# Changing a minibinder against a Bacteroidota single-stranded DNA-binding protein

The target was a single-stranded DNA-binding protein from Bacteroidota.

Target sequence: MNSMRNRVQLIGHLGRDPECLEIGDRKLVKFSLATDQKFKNAEGEWETITTWHHVVAWGKIASQMEKVLTKGSEIMLEGKISNRSYEDKNGQKRYVSEIEVRDFMLIGYSRA

Starting binder sequence: DEDFFDYVSKKDYERFSRFVYSFLELLNIKYKEIVYSYVPKDGIDYIRANVYDENGNIYTLYPPLDKKKYNQ

Backbone model:
Amino acid sequence: MNSMRNRVQLIGHLGRDPECLEIGDRKLVKFSLATDQKFKNAEGEWETITTWHHVVAWGKIASQMEKVLTKGSEIMLEGKISNRSYEDKNGQKRYVSEIEVRDFMLIGYSRA
Amino acid sequence: DEDFFDYVSKKDYERFSRFVYSFLELLNIKYKEIVYSYVPKDGIDYIRANVYDENGNIYTLYPPLDKKKYNQ
């Protein structure tokens, strides 16, 4: 089995509550996940780059995410990259890169 | 340990454990101890992993279990 050919792991947090939909008889959950990266700039100062990822989940995993995820939730997810295009209502071609979730877990953090 | 497996299948533990180790590897966390627990919670049961790192931080990781399969 070659699940490693298209495997993405992200650790980040939700900026808003997820959008939950049903398409036919399948549950669909969509949200944006923020991942932060710190680096030291040319002046020796620390900066943060935030990247927003479009995340989608279907079926059972979507139902689990709907039950537990809210704005501010921090998670680790594993999934795959899905690149697609579509035509919007104005006839303009749009391109989307999404992370399709295979598994996730909630993350908590504290200092002892 | 033996009480934990009264509530959590070995398959679920292996899936969750692999995910916990992936988390530690991705963040390059040097840990002292990992404590696994079963946590029943409002219709969703969880495995909980408390990871104690070398700097006194605690990471709490919760994959949800499939409630249909393990509850009632």

All structures and binding outcomes described here were predicted by computation, and none was measured.

## Phe19 to Glu

Changing Phe19 to Glu left the design a weaker binder in prediction than its parent, the starting sequence. From the binder's second helix, Phe19 had rested against target Met76, Leu77, Glu78, Asp103, Phe104 and Met105. With glutamate there, the binder could not be placed reliably. A negative charge probably suited neither the nonpolar methionines nor the acidic Glu78 and Asp103. The change was discarded.

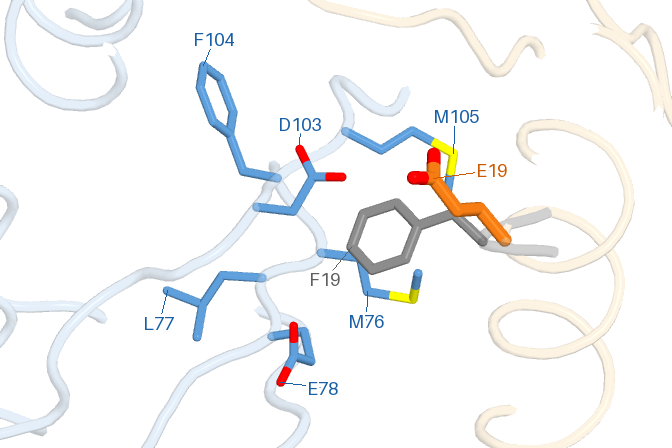
Phe19 to Glu beside target Met76, Leu77, Glu78, Asp103, Phe104 and Met105, with the old side chain gray, the new one orange and target residues blue. Each close-up shows one of several predicted models, with close polar atoms joined by dashes; a bond that most other predictions lack is treated as absent in the text.

## Ile58 to Thr

With Ile58 changed to Thr, the predicted interface was about as good as the parent's. Ile58, in the binder's third strand, had made a backbone hydrogen bond with target Ser110 and lain against Ala112. Threonine only grazed target Gly108, Tyr109 and Ser110, which suggested that the lost contacts were dispensable. The parent was retained.

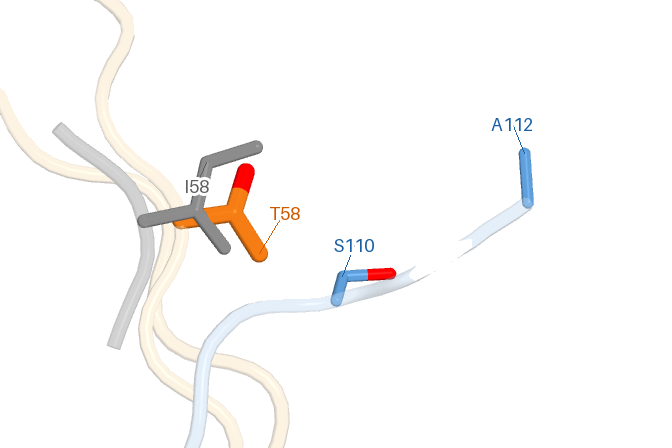
Ile58 to Thr, with target Ser110 and Ala112.

## Phe16 to Leu

Changing Phe16 to Leu left the binder's modelled hold on the target essentially as it was. The ring, on the second helix, had touched target Met105, whereas the smaller leucine made no consistent contact. Other binder residues also covered Met105, perhaps making this ring redundant. The parent stayed in place.

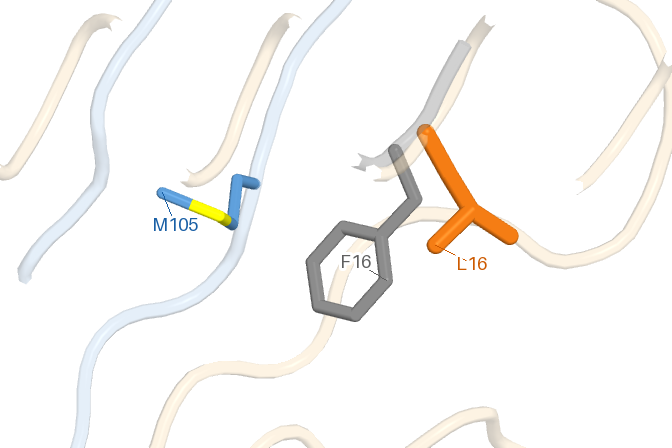
Phe16 to Leu, with target Met105.

## Pro64 to Val

Changing Pro64 to Val produced a much stronger predicted binder. Proline, in the third strand, had contacted target Gln64 and Phe104, while valine kept only Gln64, so the contacts did not explain the gain. Valine favors extended backbones and restores the amide hydrogen that proline lacks, and it may have let the strand settle more easily. This candidate became the parent.

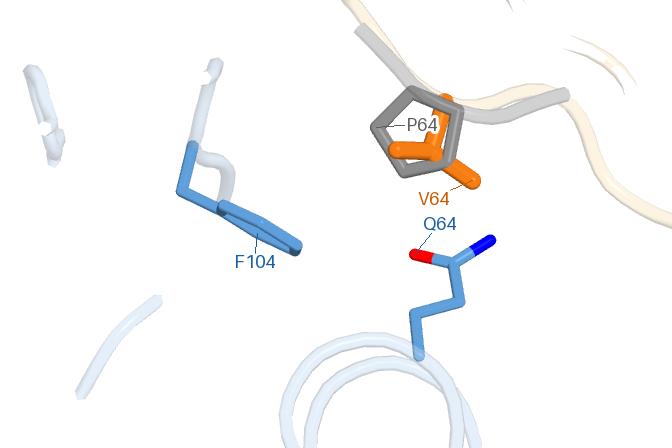
Binder Pro64 to Val, with target Gln64 and Phe104.

## Gly56 to Asn

The candidate with Gly56 changed to Asn was predicted to have a poorer interface than the parent. Glycine, early in the third strand, had formed a backbone hydrogen bond with the target's last residue, Ala112, which asparagine merely brushed. Binder Leu26 also lost contact with target Gln9. Glycine's flexibility may have helped the chains pair here. The change was dropped.

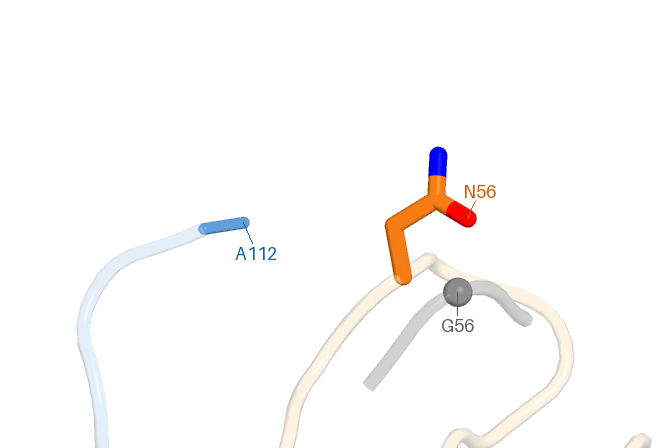
Gly56 to Asn, with target Ala112.

## Phe19 to Trp, Tyr59 to His and Leu61 to Met

Together, Phe19 to Trp, Tyr59 to His and Leu61 to Met left the predicted hold far looser. Tryptophan touched the same target residues as Phe19, and histidine still lay against target Tyr109. In the third strand, Leu61 had reached target Met105 and Ile107, but methionine reached only Met105.

Elsewhere, binder Phe23 lost target Met105 and Leu26 lost Gln9, although Phe16 gained Met105 and Asn57 gained Arg111. The bulkier ring or the more flexible methionine could have disturbed the nonpolar packing, but no single change could be blamed. None was kept.

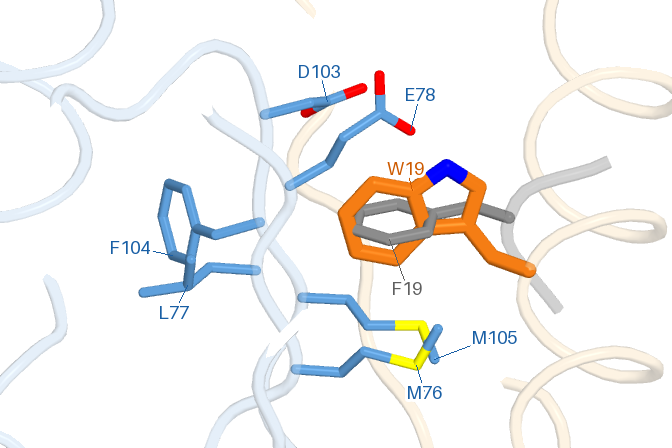
Phe19 to Trp, with target Met76, Leu77, Glu78, Asp103, Phe104 and Met105.

## Phe23 to Ile

Changing Phe23 to Ile made the design a far weaker binder in prediction. One helical turn beyond position 19, the ring had covered a nonpolar patch formed by target Ile11, Met76, Met105 and Ile107. With isoleucine, no dependable bound arrangement emerged. Hydrophobicity alone was apparently insufficient: isoleucine is shorter, lacks a flat face and is less comfortable in a helix. The parent kept Phe23.

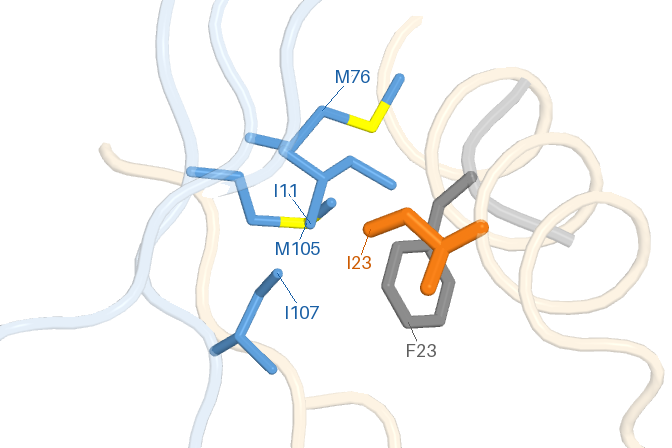
Phe23 to Ile, with target Ile11, Met76, Met105 and Ile107.

## Arg15 to Lys

For Arg15 to Lys, the computed interface was worse than the parent's. Both side chains reached from the second helix to form a salt bridge with target Asp103. With lysine, however, binder Tyr46 lost target Val68 and binder Pro63 lost Met105. Arginine's longer reach and broader charged group may have positioned the binder better, and it was retained.

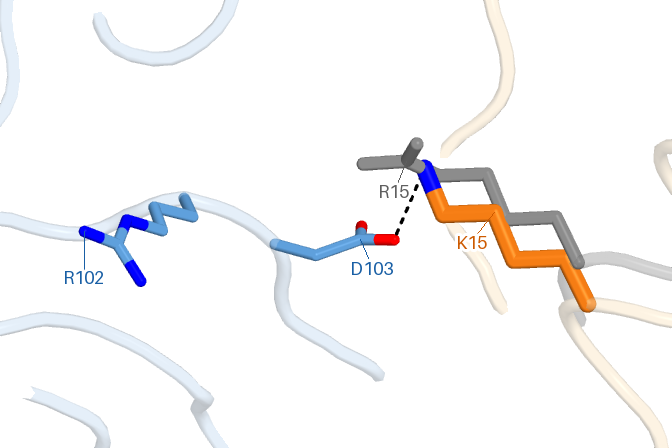
Arg15 to Lys, with target Arg102 and Asp103.

## Leu26 to Phe, Ile58 to Trp and Leu61 to Ala

Combining Leu26 to Phe, Ile58 to Trp and Leu61 to Ala loosened the modelled hold. On the second helix, position 26 kept target Ile11 but lost Gln9. Trp58 lay against target Tyr109, giving up isoleucine's contacts with Ser110 and Ala112. Ala61 made a backbone hydrogen bond with target Leu106 but lacked leucine's packing against Met105 and Ile107.

Target Gly108 switched its backbone bond and packing from binder Thr60 to Tyr59, and binder Gly56 lost its bond to Ala112, while Phe16 gained target Met105. The strand pairing seemed to have slipped, though the responsible change was not isolated. The candidate was set aside.

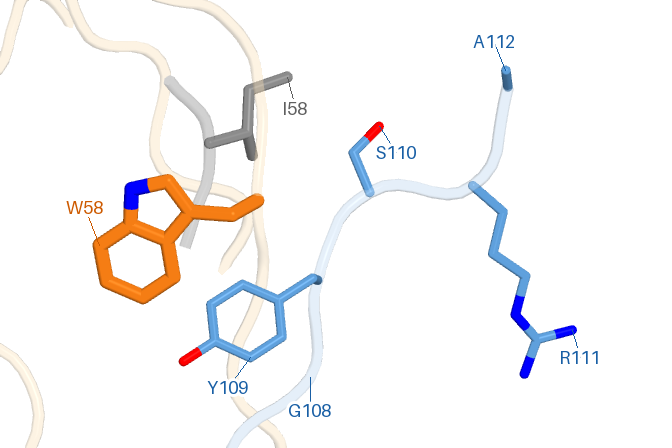
Ile58 to Trp, with target Gly108, Tyr109, Ser110, Arg111 and Ala112.

## Arg15 to Lys, Phe19 to Leu and Tyr59 to Leu

Arg15 to Lys, Phe19 to Leu and Tyr59 to Leu together gave a much weaker predicted binder. Lys15 kept the salt bridge and packed against target Asp103, but Leu19 reached only Glu78 and Met105. Leu59 lost tyrosine's contact with target Tyr109 and only skimmed Gly108 and Ser110.

Binder Gly56 and Ile58 lost their backbone bonds and Leu26 lost target Ile11, although Asn57 gained a hydrogen bond to target Ser110. Lysine had been unfavorable alone and probably contributed, but the remaining loss could not be apportioned. The parent was unchanged.

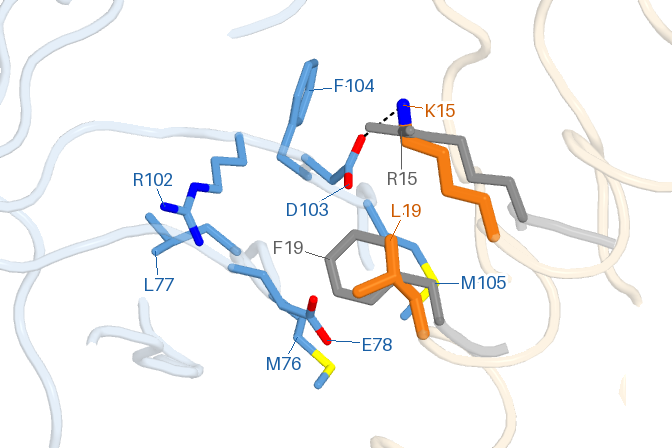
Phe19 to Leu and Arg15 to Lys, with target Met76, Leu77, Glu78, Arg102, Asp103, Phe104 and Met105.

## Phe19 to Leu

With Phe19 to Leu alone, the predicted interface roughly matched the parent's. Of the ring's broad footprint, leucine retained only target Asp103 and Met105. Binder Ser22 gained a hydrogen bond to target Gln9, while Gly56 and Ile58 lost their links to target Ser110 and Ala112.

Position 19 thus appeared to accept a smaller nonpolar residue, although it had not accepted glutamate. Leucine by itself did not account for the preceding candidate's decline. It offered no gain either, so Phe19 stayed.

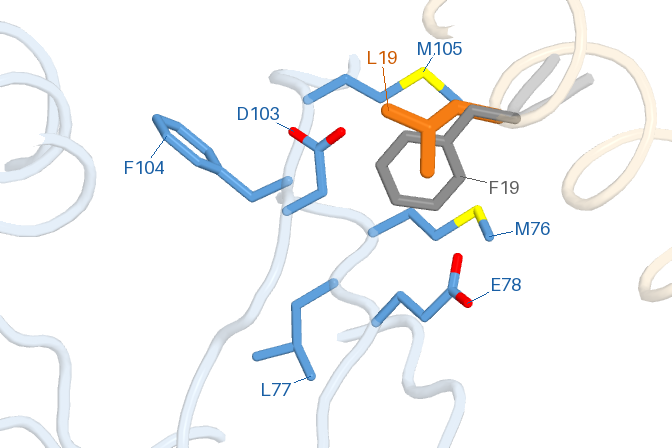
Phe19 to Leu, with target Met76, Leu77, Glu78, Asp103, Phe104 and Met105.

## Thr60 to Asn

Changing Thr60 to Asn left the expected hold much as it was. This third-strand position kept its backbone hydrogen bond and packing with target Gly108, and asparagine added a hydrogen bond to Ser110. Such a bond may gain little when it merely replaces bonds to water. The change was not adopted.

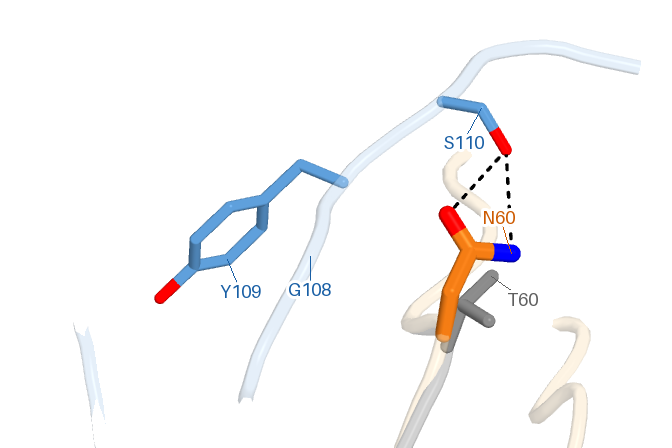
Thr60 to Asn, with target Gly108, Tyr109 and Ser110.

## Phe19 to Gln, Leu26 to Tyr and Gly56 to Arg

Phe19 to Gln, Leu26 to Tyr and Gly56 to Arg left the design a far weaker binder in the model. Gln19 hydrogen-bonded to target Asp103 and touched Met105, losing the ring's other contacts. Tyr26 kept target Ile11 but not Gln9, which gained a hydrogen bond from binder Ser22. Arg56 only grazed target Arg111 and Ala112, without glycine's backbone bond, and binder Asp66 lost its packing against target Lys60.

A polar group on a partly nonpolar patch and a positive charge near Arg111 were both plausible costs, but they were not separated. All three changes were discarded.

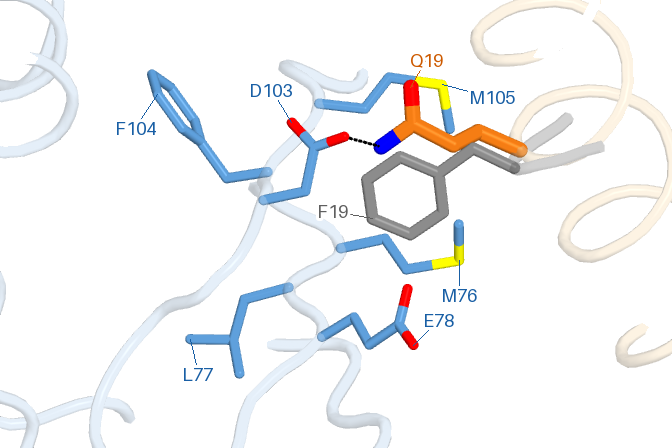
Phe19 to Gln, with target Met76, Leu77, Glu78, Asp103, Phe104 and Met105.

## Val20 to Phe

For Val20 to Phe, the predicted interface was far worse than the parent's. Either side chain at this second-helix position made only glancing contact with target Met105. Binder Arg15 gained packing against target Asp103 and Leu26 lost Gln9, shifts too small to explain the result. The large ring may have crowded the binder's own core. Valine was retained.

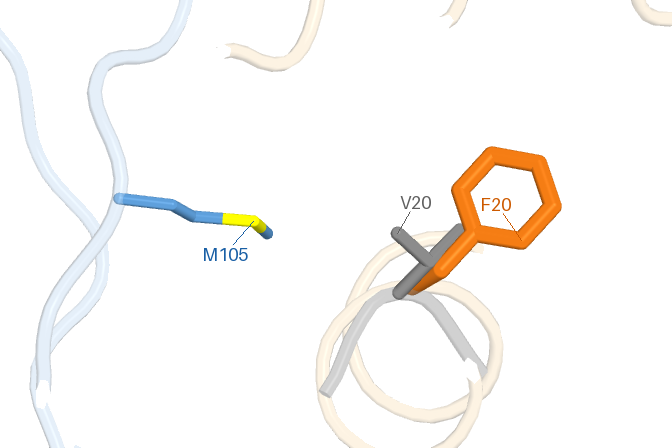
Val20 to Phe, with target Met105.

## Asp6 to Asn, Tyr62 to Ser and Pro63 to Ala

Together, Asp6 to Asn, Tyr62 to Ser and Pro63 to Ala made the predicted hold much tighter. Position 6, in the first helix, had no lasting target contact before or after. In the third strand, Ser62 kept the backbone hydrogen bond with target Leu106 but lost tyrosine's packing against it. Pro63 had rested on target Met105, whereas alanine only brushed Phe104 and Met105.

The new contacts arose elsewhere: binder Arg15 hydrogen-bonded to the backbone of target Arg102, Phe16 met Met105, and Val64 reached target Val68. Removing a bulky ring and a rigid proline may have let the binder seat better, but no change could be credited individually. All three were carried into the new parent.

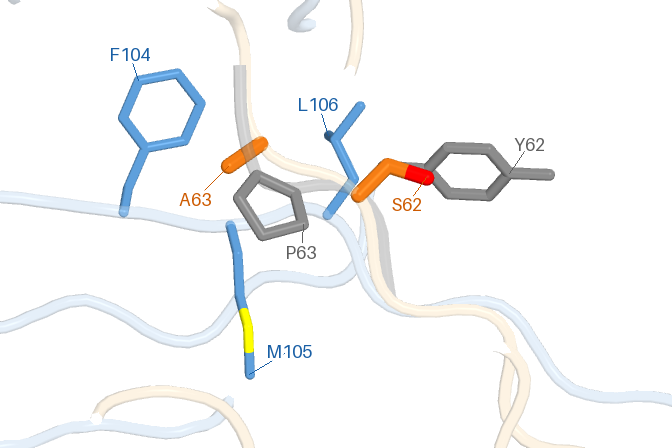
Tyr62 to Ser and Pro63 to Ala, with target Phe104, Met105 and Leu106.

## Ala63 to Ser

Changing Ala63 to Ser gave about an equally good binder in prediction. Where alanine had made only light contact, serine formed a hydrogen bond to the backbone of target Phe104. Binder Arg15 lost its bond to target Arg102, so the gain and loss may have cancelled. The parent kept alanine.

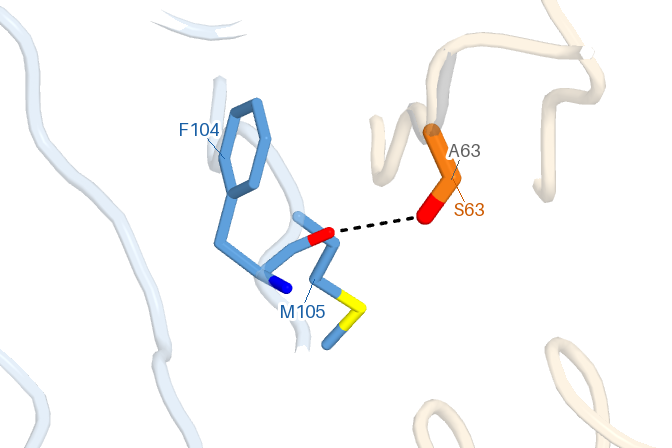
Ala63 to Ser, with target Phe104 and Met105.

## Leu61 to Phe

With Leu61 changed to Phe, the modelled interface fell below the parent's. The ring still contacted target Met105 and Ile107, and binder Ser62 gained packing against Leu106. However, binder Arg15 lost its bond to target Arg102, Leu26 lost Gln9 and Leu27 lost Ile11. The extra bulk may have nudged the second helix away from the target. Leucine stayed.

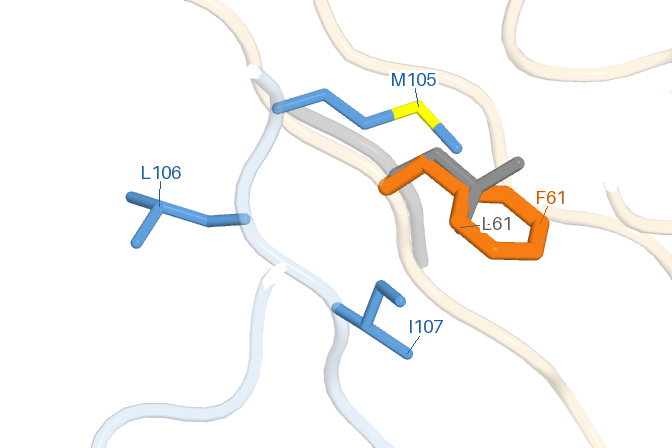
Leu61 to Phe, with target Met105, Leu106 and Ile107.

## Ser22 to Asp, Phe23 to Val and Leu26 to Asn

Ser22 to Asp, Phe23 to Val and Leu26 to Asn, all in the second helix, left the computed hold far looser. Asp22 hydrogen-bonded to target Gln9, which serine had only grazed. Val23 kept target Met76, Met105 and Ile107 but lost Ile11, and position 26 moved from Gln9 to Ile11, placing a polar amide against a nonpolar side chain.

Binder Arg15 lost its bond to target Arg102, Phe19 lost Leu77 and Ile58 lost Ala112, despite added packing on target Asp103 and Leu106. Given the earlier isoleucine result, losing the Phe23 ring was a likely contributor, though it was not isolated here. The candidate was dropped.

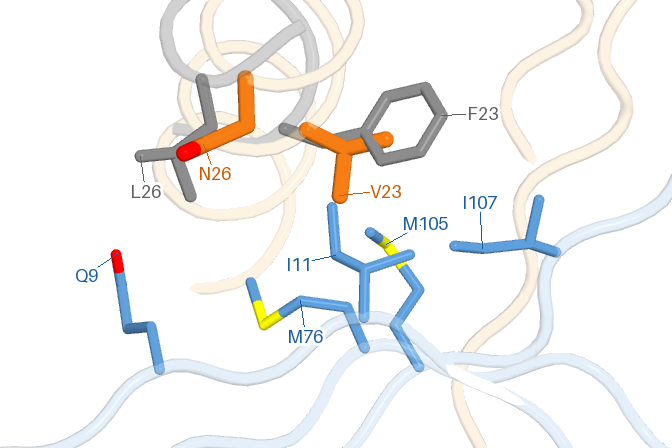
Phe23 to Val and Leu26 to Asn, with target Gln9, Ile11, Met76, Met105 and Ile107.

## Ile58 to Val

Changing Ile58 to Val left predicted binding about level with the parent's. Valine preserved both the backbone hydrogen bond with target Ser110 and the contact with Ala112. As with threonine, a smaller branched side chain suited to a strand seemed sufficient. The parent was retained.

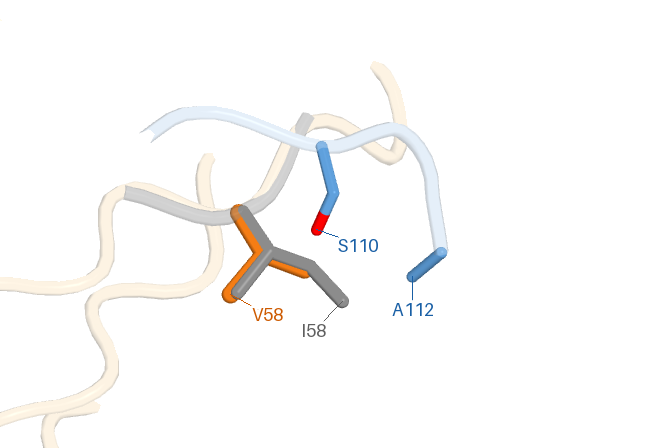
Ile58 to Val, with target Ser110 and Ala112.

## The final design

The best design carried Asp6 to Asn, Tyr62 to Ser, Pro63 to Ala and Pro64 to Val. It was predicted to bind far better than the starting design, and its interface was modelled with confidence.

Final binder sequence: DEDFFNYVSKKDYERFSRFVYSFLELLNIKYKEIVYSYVPKDGIDYIRANVYDENGNIYTLSAVLDKKKYNQ

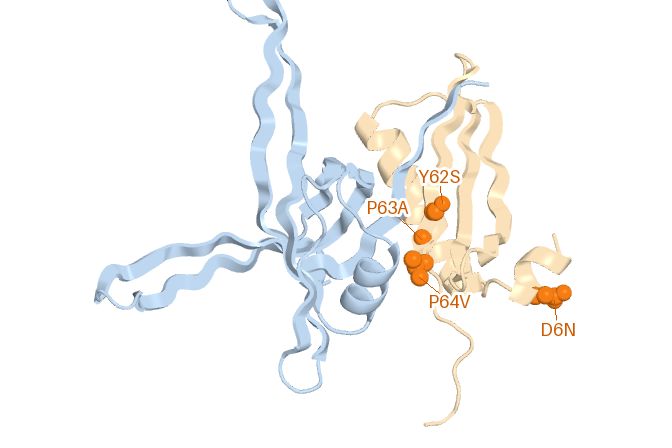
The whole final complex, with the target pale blue, the binder pale orange and the side chains that differ from the start as orange spheres.

## What the predictions favored

The predictions favored a helix and a strand jointly covering the target's nonpolar patch of Ile11, Met76, Met105 and Ile107. On the binder, this called for phenylalanine at 23, a nonpolar residue such as phenylalanine or leucine at 19, and leucine at 61. Arginine at 15 was preferred to lysine opposite target Asp103.

The favored strand paired through its backbone with target Leu106, Gly108, Ser110 and Ala112. Binder position 56 did better with glycine than asparagine, while 58 and 60 tolerated modest substitutions. Valine was strongly preferred to proline at 64, beside the target helix bearing Gln64 and Val68. Small residues at 62 and 63 were favored as part of a set with Asn6.

The predictions argued against a negative charge at binder position 19, smaller branched residues at 23, and phenylalanine at 20 or 61. Added hydrogen bonds at 60 and 63 brought no predicted benefit, so a good fit over the nonpolar patch appeared to matter more than extra polar contacts.